# Side-chain swaps in a nanobody against a RelE/ParE family toxin

The target is a type II toxin-antitoxin system RelE/ParE family toxin from *Roseateles*.

Target sequence: MRFALSTQAFHDLAAILDRIRAENPLAAERYGRLFRRTFGTLAAMPGIGTRADGAGTLEFTFQRNYRIVYRPAGSTIWITRVVHVARMRSHALGSG

Starting nanobody (VHH), numbered sequentially along the chain: EVQLVESGGGLVQAGGSLRLSCVASGITFNDGISAWYRQPPGNERDWVATIEAGTTDYADSVKGRFTVSRDNAKNTLYLQMNSLEPEDTATYYCWDGRFLIWGQGTLVTVSS

Structure prediction before any mutation:
Amino acid sequence: MRFALSTQAFHDLAAILDRIRAENPLAAERYGRLFRRTFGTLAAMPGIGTRADGAGTLEFTFQRNYRIVYRPAGSTIWITRVVHVARMRSHALGSG
Amino acid sequence: EVQLVESGGGLVQAGGSLRLSCVASGITFNDGISAWYRQPPGNERDWVATIEAGTTDYADSVKGRFTVSRDNAKNTLYLQMNSLEPEDTATYYCWDGRFLIWGQGTLVTVSS
């Protein structure tokens, strides 16, 4: 399998890595590489995540601080959201 | 090493036009998602435009004035900016789903 980013996940990652870069540019580069590696791992082994609320939707915790939400569809793993754990409360439960 | 390098910024009067370029190295653009963002002085980085497989979308504030395009043969993402307004003053950045690394951006200053 291969991975793809939804539009929202694409923007989620842009905001996350910009925030990290503002504090530590080298950390932002490291996290960018780790995210890509993790997406590749999820594409190779989609079952290592846990079931989420939606049918066919899975979650994987990245570095204790981020939740990667993804969904297998055919030969592609769709990364649908990447959210900071603490910020999930501000978006109200049920619509991530 | 993977890099995105933005260029084409500068000083322009209101009503003018600029074309920004974002050249990728170390990896190639494809039909995936690429975007332009901008950061006005003292403000957060805001989304401007997105292109995915020829389909484009724009923030309301730039719709009708800006056009995003991509030339995969030149490994370059473009932003054509017309009818520029002082509120368009910002540092402009490109972003691509496979790079996940921000560059230094290119400054656009629109004077009244």

All structures and binding effects described here come from computation, and none has been measured.

## G97→T

The first mutant, G97→T in the binder's CDR3, is predicted to weaken binding greatly. The glycine only grazes target L5 and F10, and with threonine the nanobody cannot be placed reliably on the target. This spot may lack room for a side chain, or may need a backbone shape that glycine adopts easily. The starting design is retained.

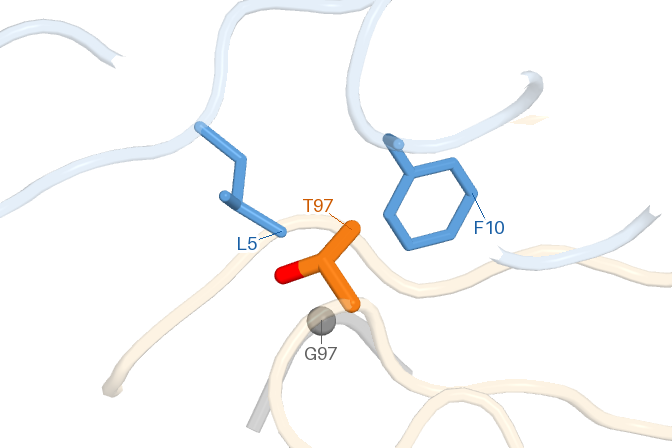
G97→T laid onto the earlier pose near target L5 and F10, with the old side chain in gray, the new one in orange and target residues in blue. The close-ups each come from a single predicted structure, whose polar contacts are dashed; the text goes by what most predictions agree on, which may be fewer bonds.

## A35→T

In CDR1, A35→T is computed to be highly unfavorable. Alanine rests its methyl group against target F10, whereas the mutant has no dependable bound arrangement. A larger, partly polar side chain probably fits poorly against that ring, and A35 stays.

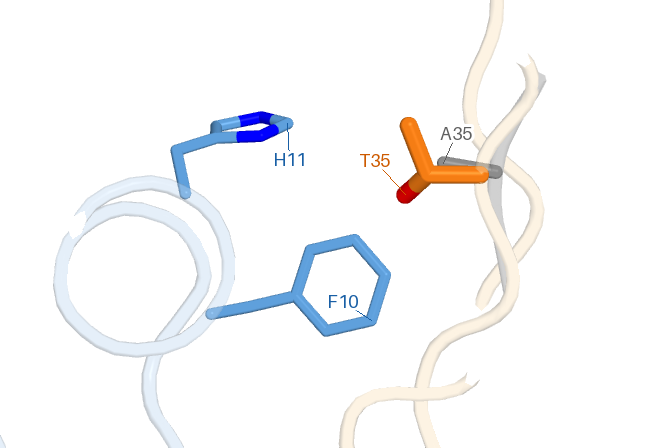
A35→T superimposed on the earlier pose, with target F10 and H11.

## G97→R

The CDR3 swap G97→R underperforms badly in silico. Glycine's faint contact with target L5 and F10 gives way to an uncertain complex. Arginine is long and charged, quite unlike threonine, which suggests that losing glycine is the shared problem.

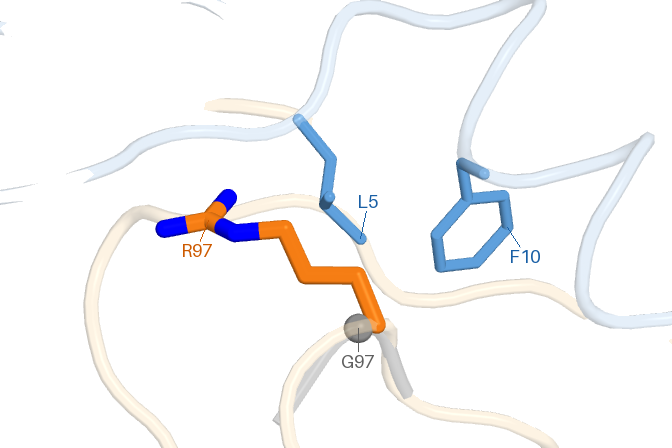
G97→R superimposed on the earlier pose, with target L5 and F10.

## F99→W

With F99→W in CDR3, the modelled interaction gets stronger. Phenylalanine makes a backbone hydrogen bond to target R36, while tryptophan lies against that residue. An indole ring can make a good partner for arginine, although this contact alone does not establish the cause of the gain. The mutant becomes the best design so far.

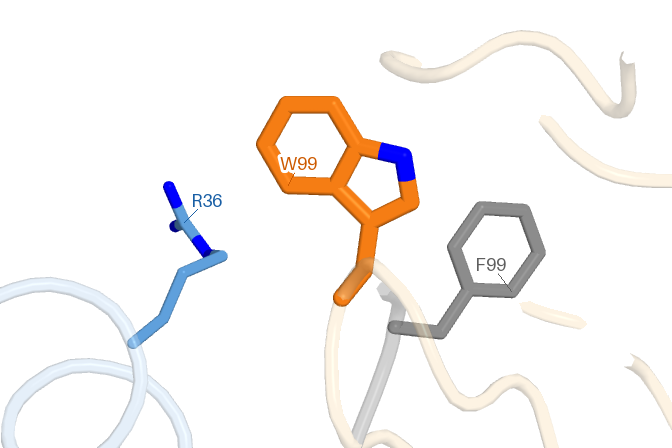
F99→W beside target R36.

## T50→F

Adding T50→F in CDR2 is predicted to be severely damaging. Threonine brushes target F10 and H11, but phenylalanine finds no lasting contact and the nanobody shifts on the target. The ring may be too bulky for the original arrangement, and the swap is dropped.

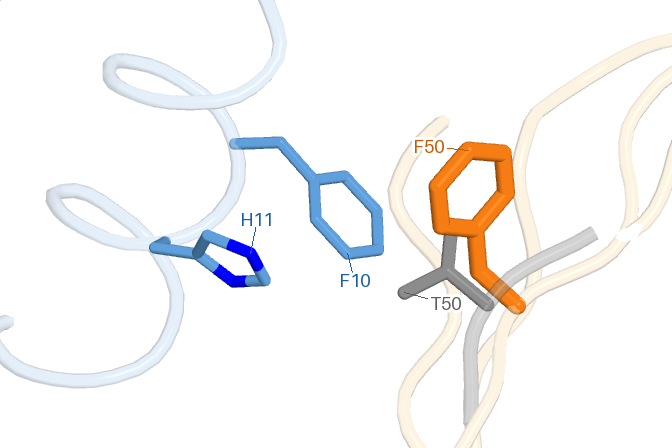
T50→F with target F10 and H11.

## D96→H

The CDR3 mutant D96→H is computed to be unfavorable. Aspartate makes marginal contact with target F10, and histidine keeps no consistent contact with the target. So small a difference does not readily explain the result. D96 is kept.

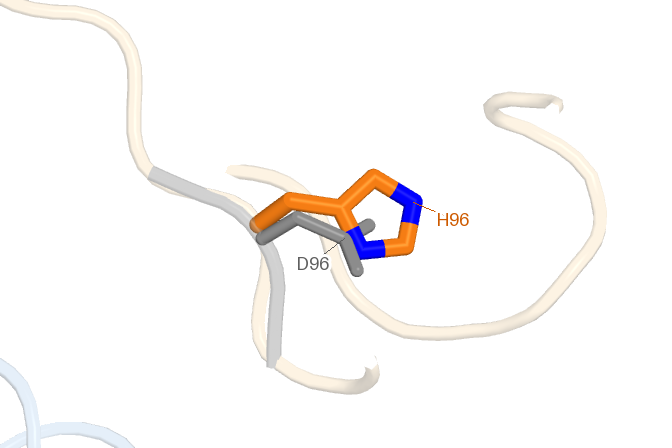
D96→H, with no target residue near enough to draw.

## S34→I

S34→I, in CDR1, outperforms the best design so far in silico. Both serine and isoleucine only skim target F10, so the contacts offer no explanation. Perhaps the β-branched isoleucine steadies the backbone between binder I33 and A35, which both lean on that ring. I34 is carried forward with W99.

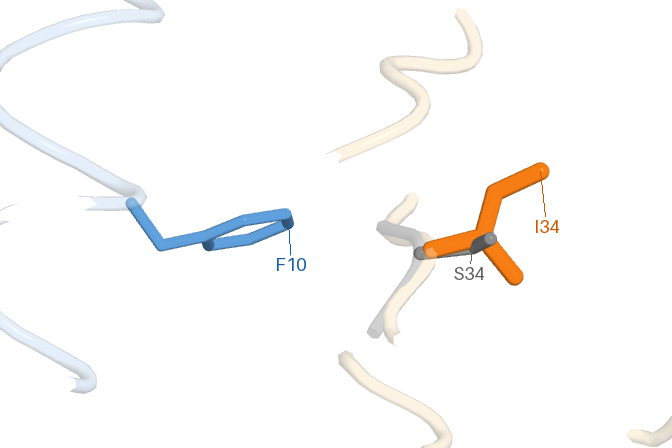
S34→I near target F10.

## R98→K

The CDR3 swap R98→K is predicted to be tolerated, with essentially no change in binding. Either residue forms a backbone hydrogen bond to target R36, and the positive charge is conserved, which may explain the tie. R98 remains.

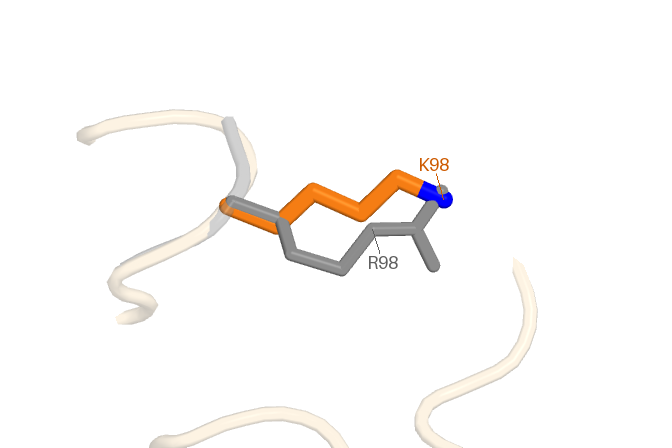
R98→K, with no target residue within drawing range.

## A53→G

In CDR2, A53→G leaves the modelled interaction about as strong as before. Neither residue engages the target consistently, so the methyl group appears to contribute little. The best design so far keeps A53.

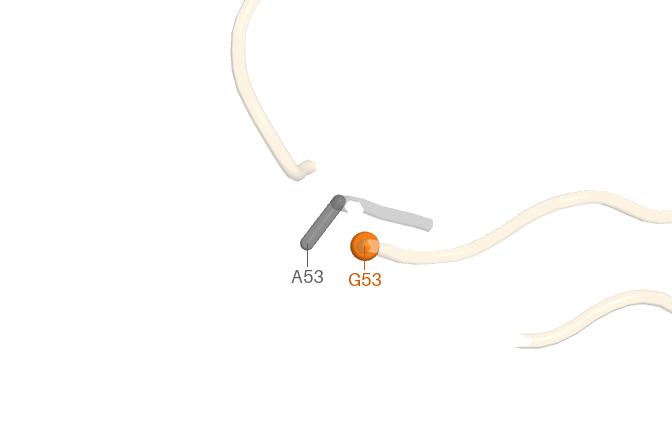
A53→G, with no target residue close enough to show.

## L100→R

Binding is predicted to weaken sharply with L100→R in CDR3. Leucine nestles among target L13, G32, F35, R36 and F39, and the arginine mutant yields no trustworthy placement. A positive charge is probably costly in this largely hydrophobic patch, especially beside target R36. The swap is set aside.

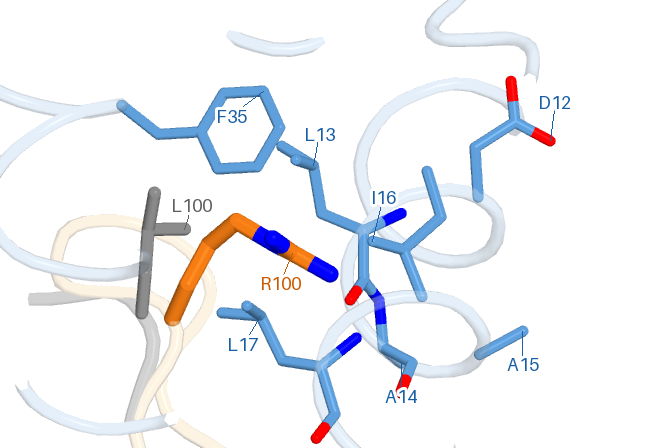
L100→R laid onto the earlier pose, with target residues including L13, A14, L17 and F35.

## I34→L

The CDR1 swap I34→L is computed to be strongly unfavorable. Isoleucine's light touch on target F10 disappears, and binder W95 loses its hydrogen bond to the backbone of that same residue. Since leucine and isoleucine are isomers, shape seems to matter more here than hydrophobicity, possibly through the positioning of nearby binder residues. I34 stays.

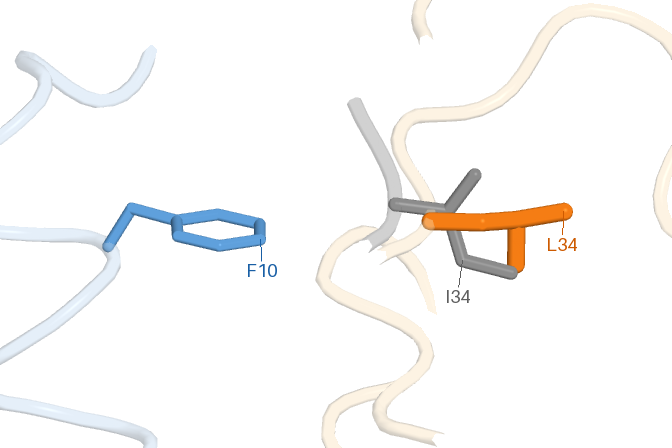
I34→L near target F10.

## I33→M

I33→M in CDR1 is predicted to be advantageous. Isoleucine contacts target F10 alone, while methionine keeps that contact and also reaches target T7. Its longer, flexible side chain plausibly covers more of this helix face. M33 joins I34 and W99 in the best design so far.

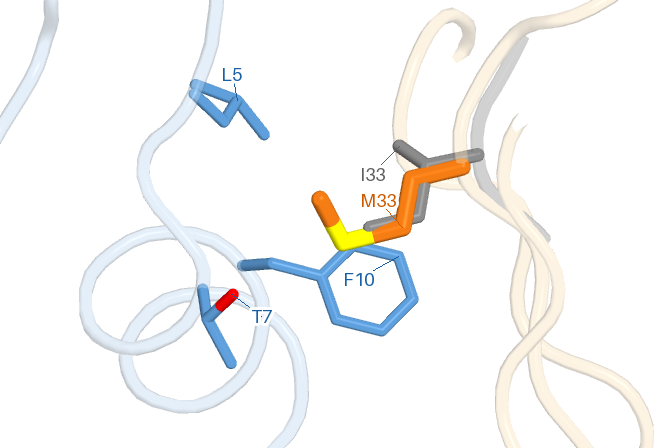
I33→M with target L5, T7 and F10.

## L100→F

The modelled interaction gets weaker with the CDR3 swap L100→F. In the best design so far, leucine sits against target L13, F35 and R36. Phenylalanine adds target L5, G32 and F39, but binder M33 loses its contact with target T7. The larger ring may gain its local contacts at the expense of the fit elsewhere, and L100 is retained.

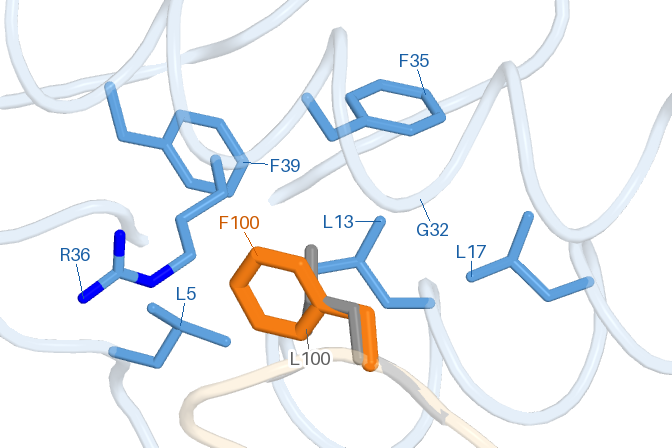
L100→F among target L5, L13, L17, G32, F35, R36 and F39.

## G97→A

G97→A in CDR3 underperforms by a wide margin in silico. Where glycine scarcely meets target L5 and F10, alanine presses on F10. Binder L100 picks up target G32, while binder M33 lets go of target T7. Even a methyl group seems enough to disturb the fit, so glycine remains.

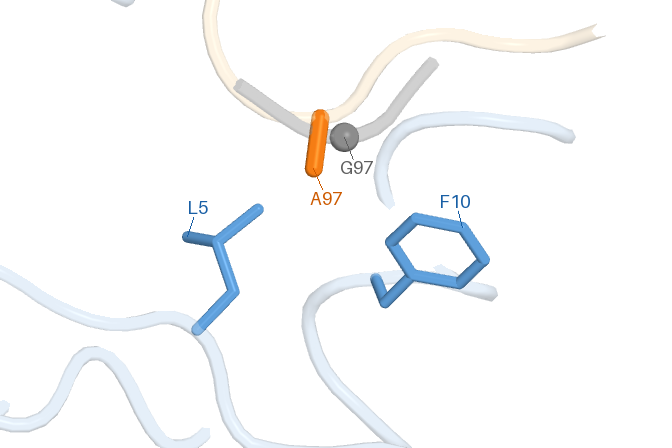
G97→A beside target L5 and F10.

## G97→Y

At the same CDR3 position, G97→Y is predicted to be very damaging. Glycine's glancing approach to target L5 and F10 is replaced by a complex too uncertain to interpret. Tyrosine could in principle pair with a phenylalanine ring, but a need for minimal bulk or glycine's backbone freedom would rule it out. The swap is not kept.

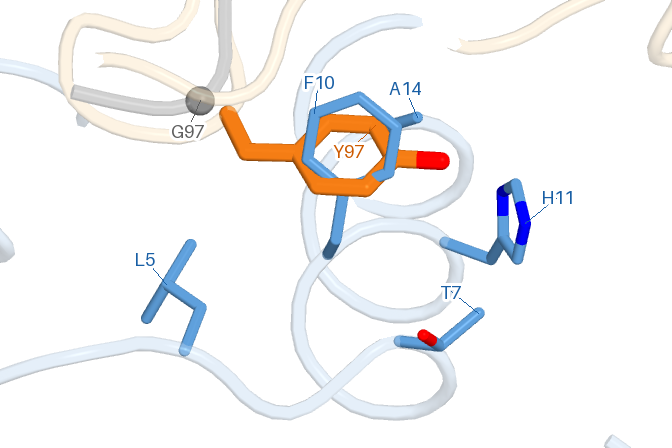
G97→Y laid onto the earlier pose, with target L5, T7, F10, H11 and A14.

## W95→I

The CDR3 mutant W95→I is predicted to weaken binding drastically. Tryptophan spans target F10, L13, A14 and L17 and hydrogen-bonds to the F10 backbone. With isoleucine, no convincing bound structure emerges. The smaller side chain offers neither the broad ring nor its NH donor, which probably accounts for the loss. W95 stays.

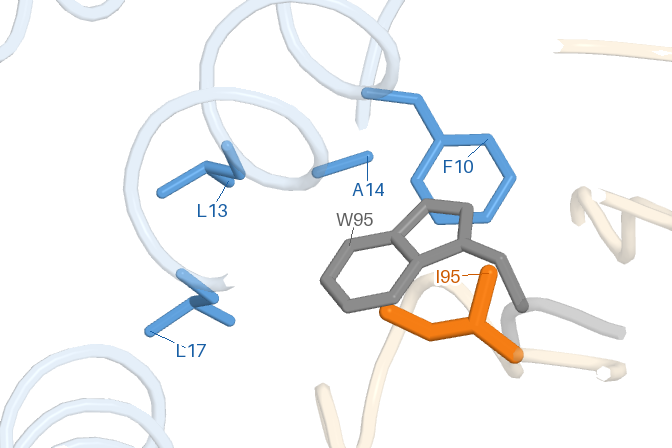
W95→I with target F10, L13, A14 and L17.

## W99→Q

W99→Q in CDR3 is computed to be roughly neutral. Tryptophan lies against target R36, whereas glutamine hardly reaches it. Close aromatic contact therefore seems dispensable here, and may not be why tryptophan outperforms phenylalanine in silico. The best design so far keeps W99.

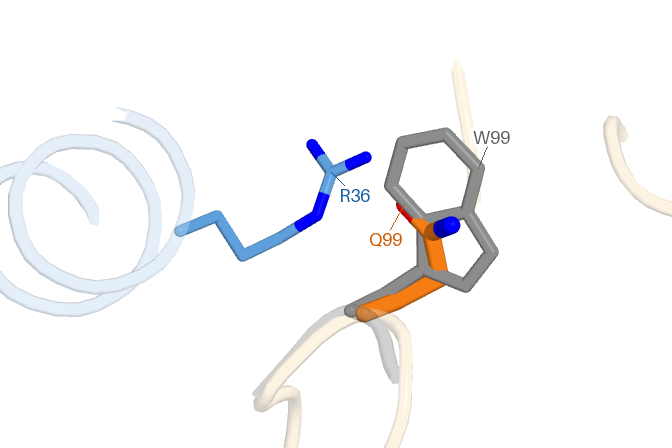
W99→Q beside target R36.

## W95→L

With W95→L in CDR3, the modelled interaction gets much weaker. Leucine still meets target F10 and A14, but loses target L13 and L17 and the hydrogen bond to the F10 backbone. Elsewhere, binder L100 trades target R36 for G32, and binder W102 loses its hydrogen bond to the backbone of target A14. Hydrophobicity alone appears unable to replace the indole, and the swap is discarded.

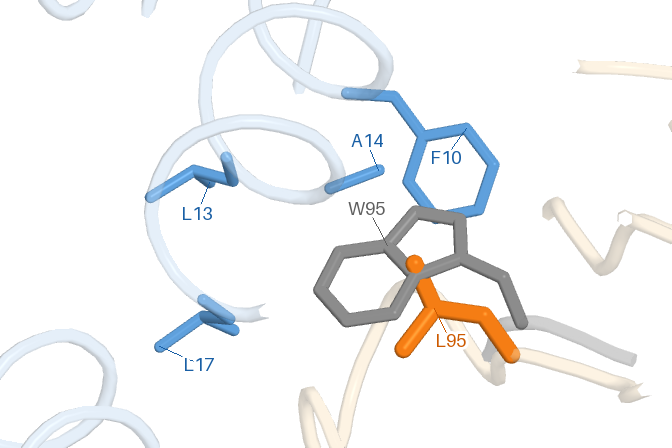
W95→L with target F10, L13, A14 and L17.

## The final design: I33→M/S34→I/F99→W

The best design overall carries I33→M/S34→I/F99→W. It far outperforms the starting nanobody in silico, and its interface is predicted with confidence.

Final sequence: EVQLVESGGGLVQAGGSLRLSCVASGITFNDGMIAWYRQPPGNERDWVATIEAGTTDYADSVKGRFTVSRDNAKNTLYLQMNSLEPEDTATYYCWDGRWLIWGQGTLVTVSS

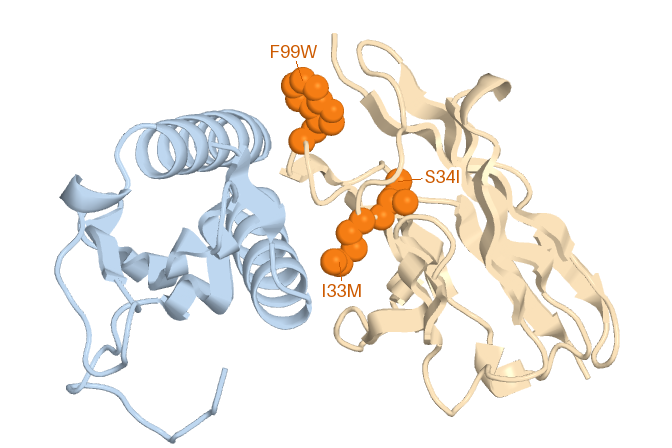
The whole final complex, with the target in pale blue, the binder in pale orange and the side chains of I33→M/S34→I/F99→W as orange spheres.

## What this target wants from a binder

The predictions favor a close, mostly hydrophobic fit to the target's helices, centered on target F10. At binder position 95 they favor tryptophan, which covers target F10, L13, A14 and L17 while hydrogen-bonding to the backbone. At binder position 100 they favor leucine against target L13, F35 and R36, over phenylalanine and especially over arginine.

Around target F10, the favored binder residues are a flexible methionine at 33, isoleucine at 34, a small alanine at 35, threonine at 50, aspartate at 96 and glycine at 97. There is more latitude elsewhere in the binder: glycine at 53, lysine at 98 and glutamine at 99 are each predicted to be tolerated.

The framework also carries part of the modelled interface, although no swap tests it. Binder Y37 and W47 meet target H11, and binder R45 forms a salt bridge with target D18 while lying near the like charge of target R21. Binder W102 covers target A14, L17, D18 and R21, and binder G103 makes a backbone hydrogen bond to target R21.

The predictions argue most strongly against replacing binder G97, shrinking W95 to an aliphatic residue, putting a positive charge at 100, adding bulk at 35 or 50, and treating leucine as interchangeable with isoleucine at 34.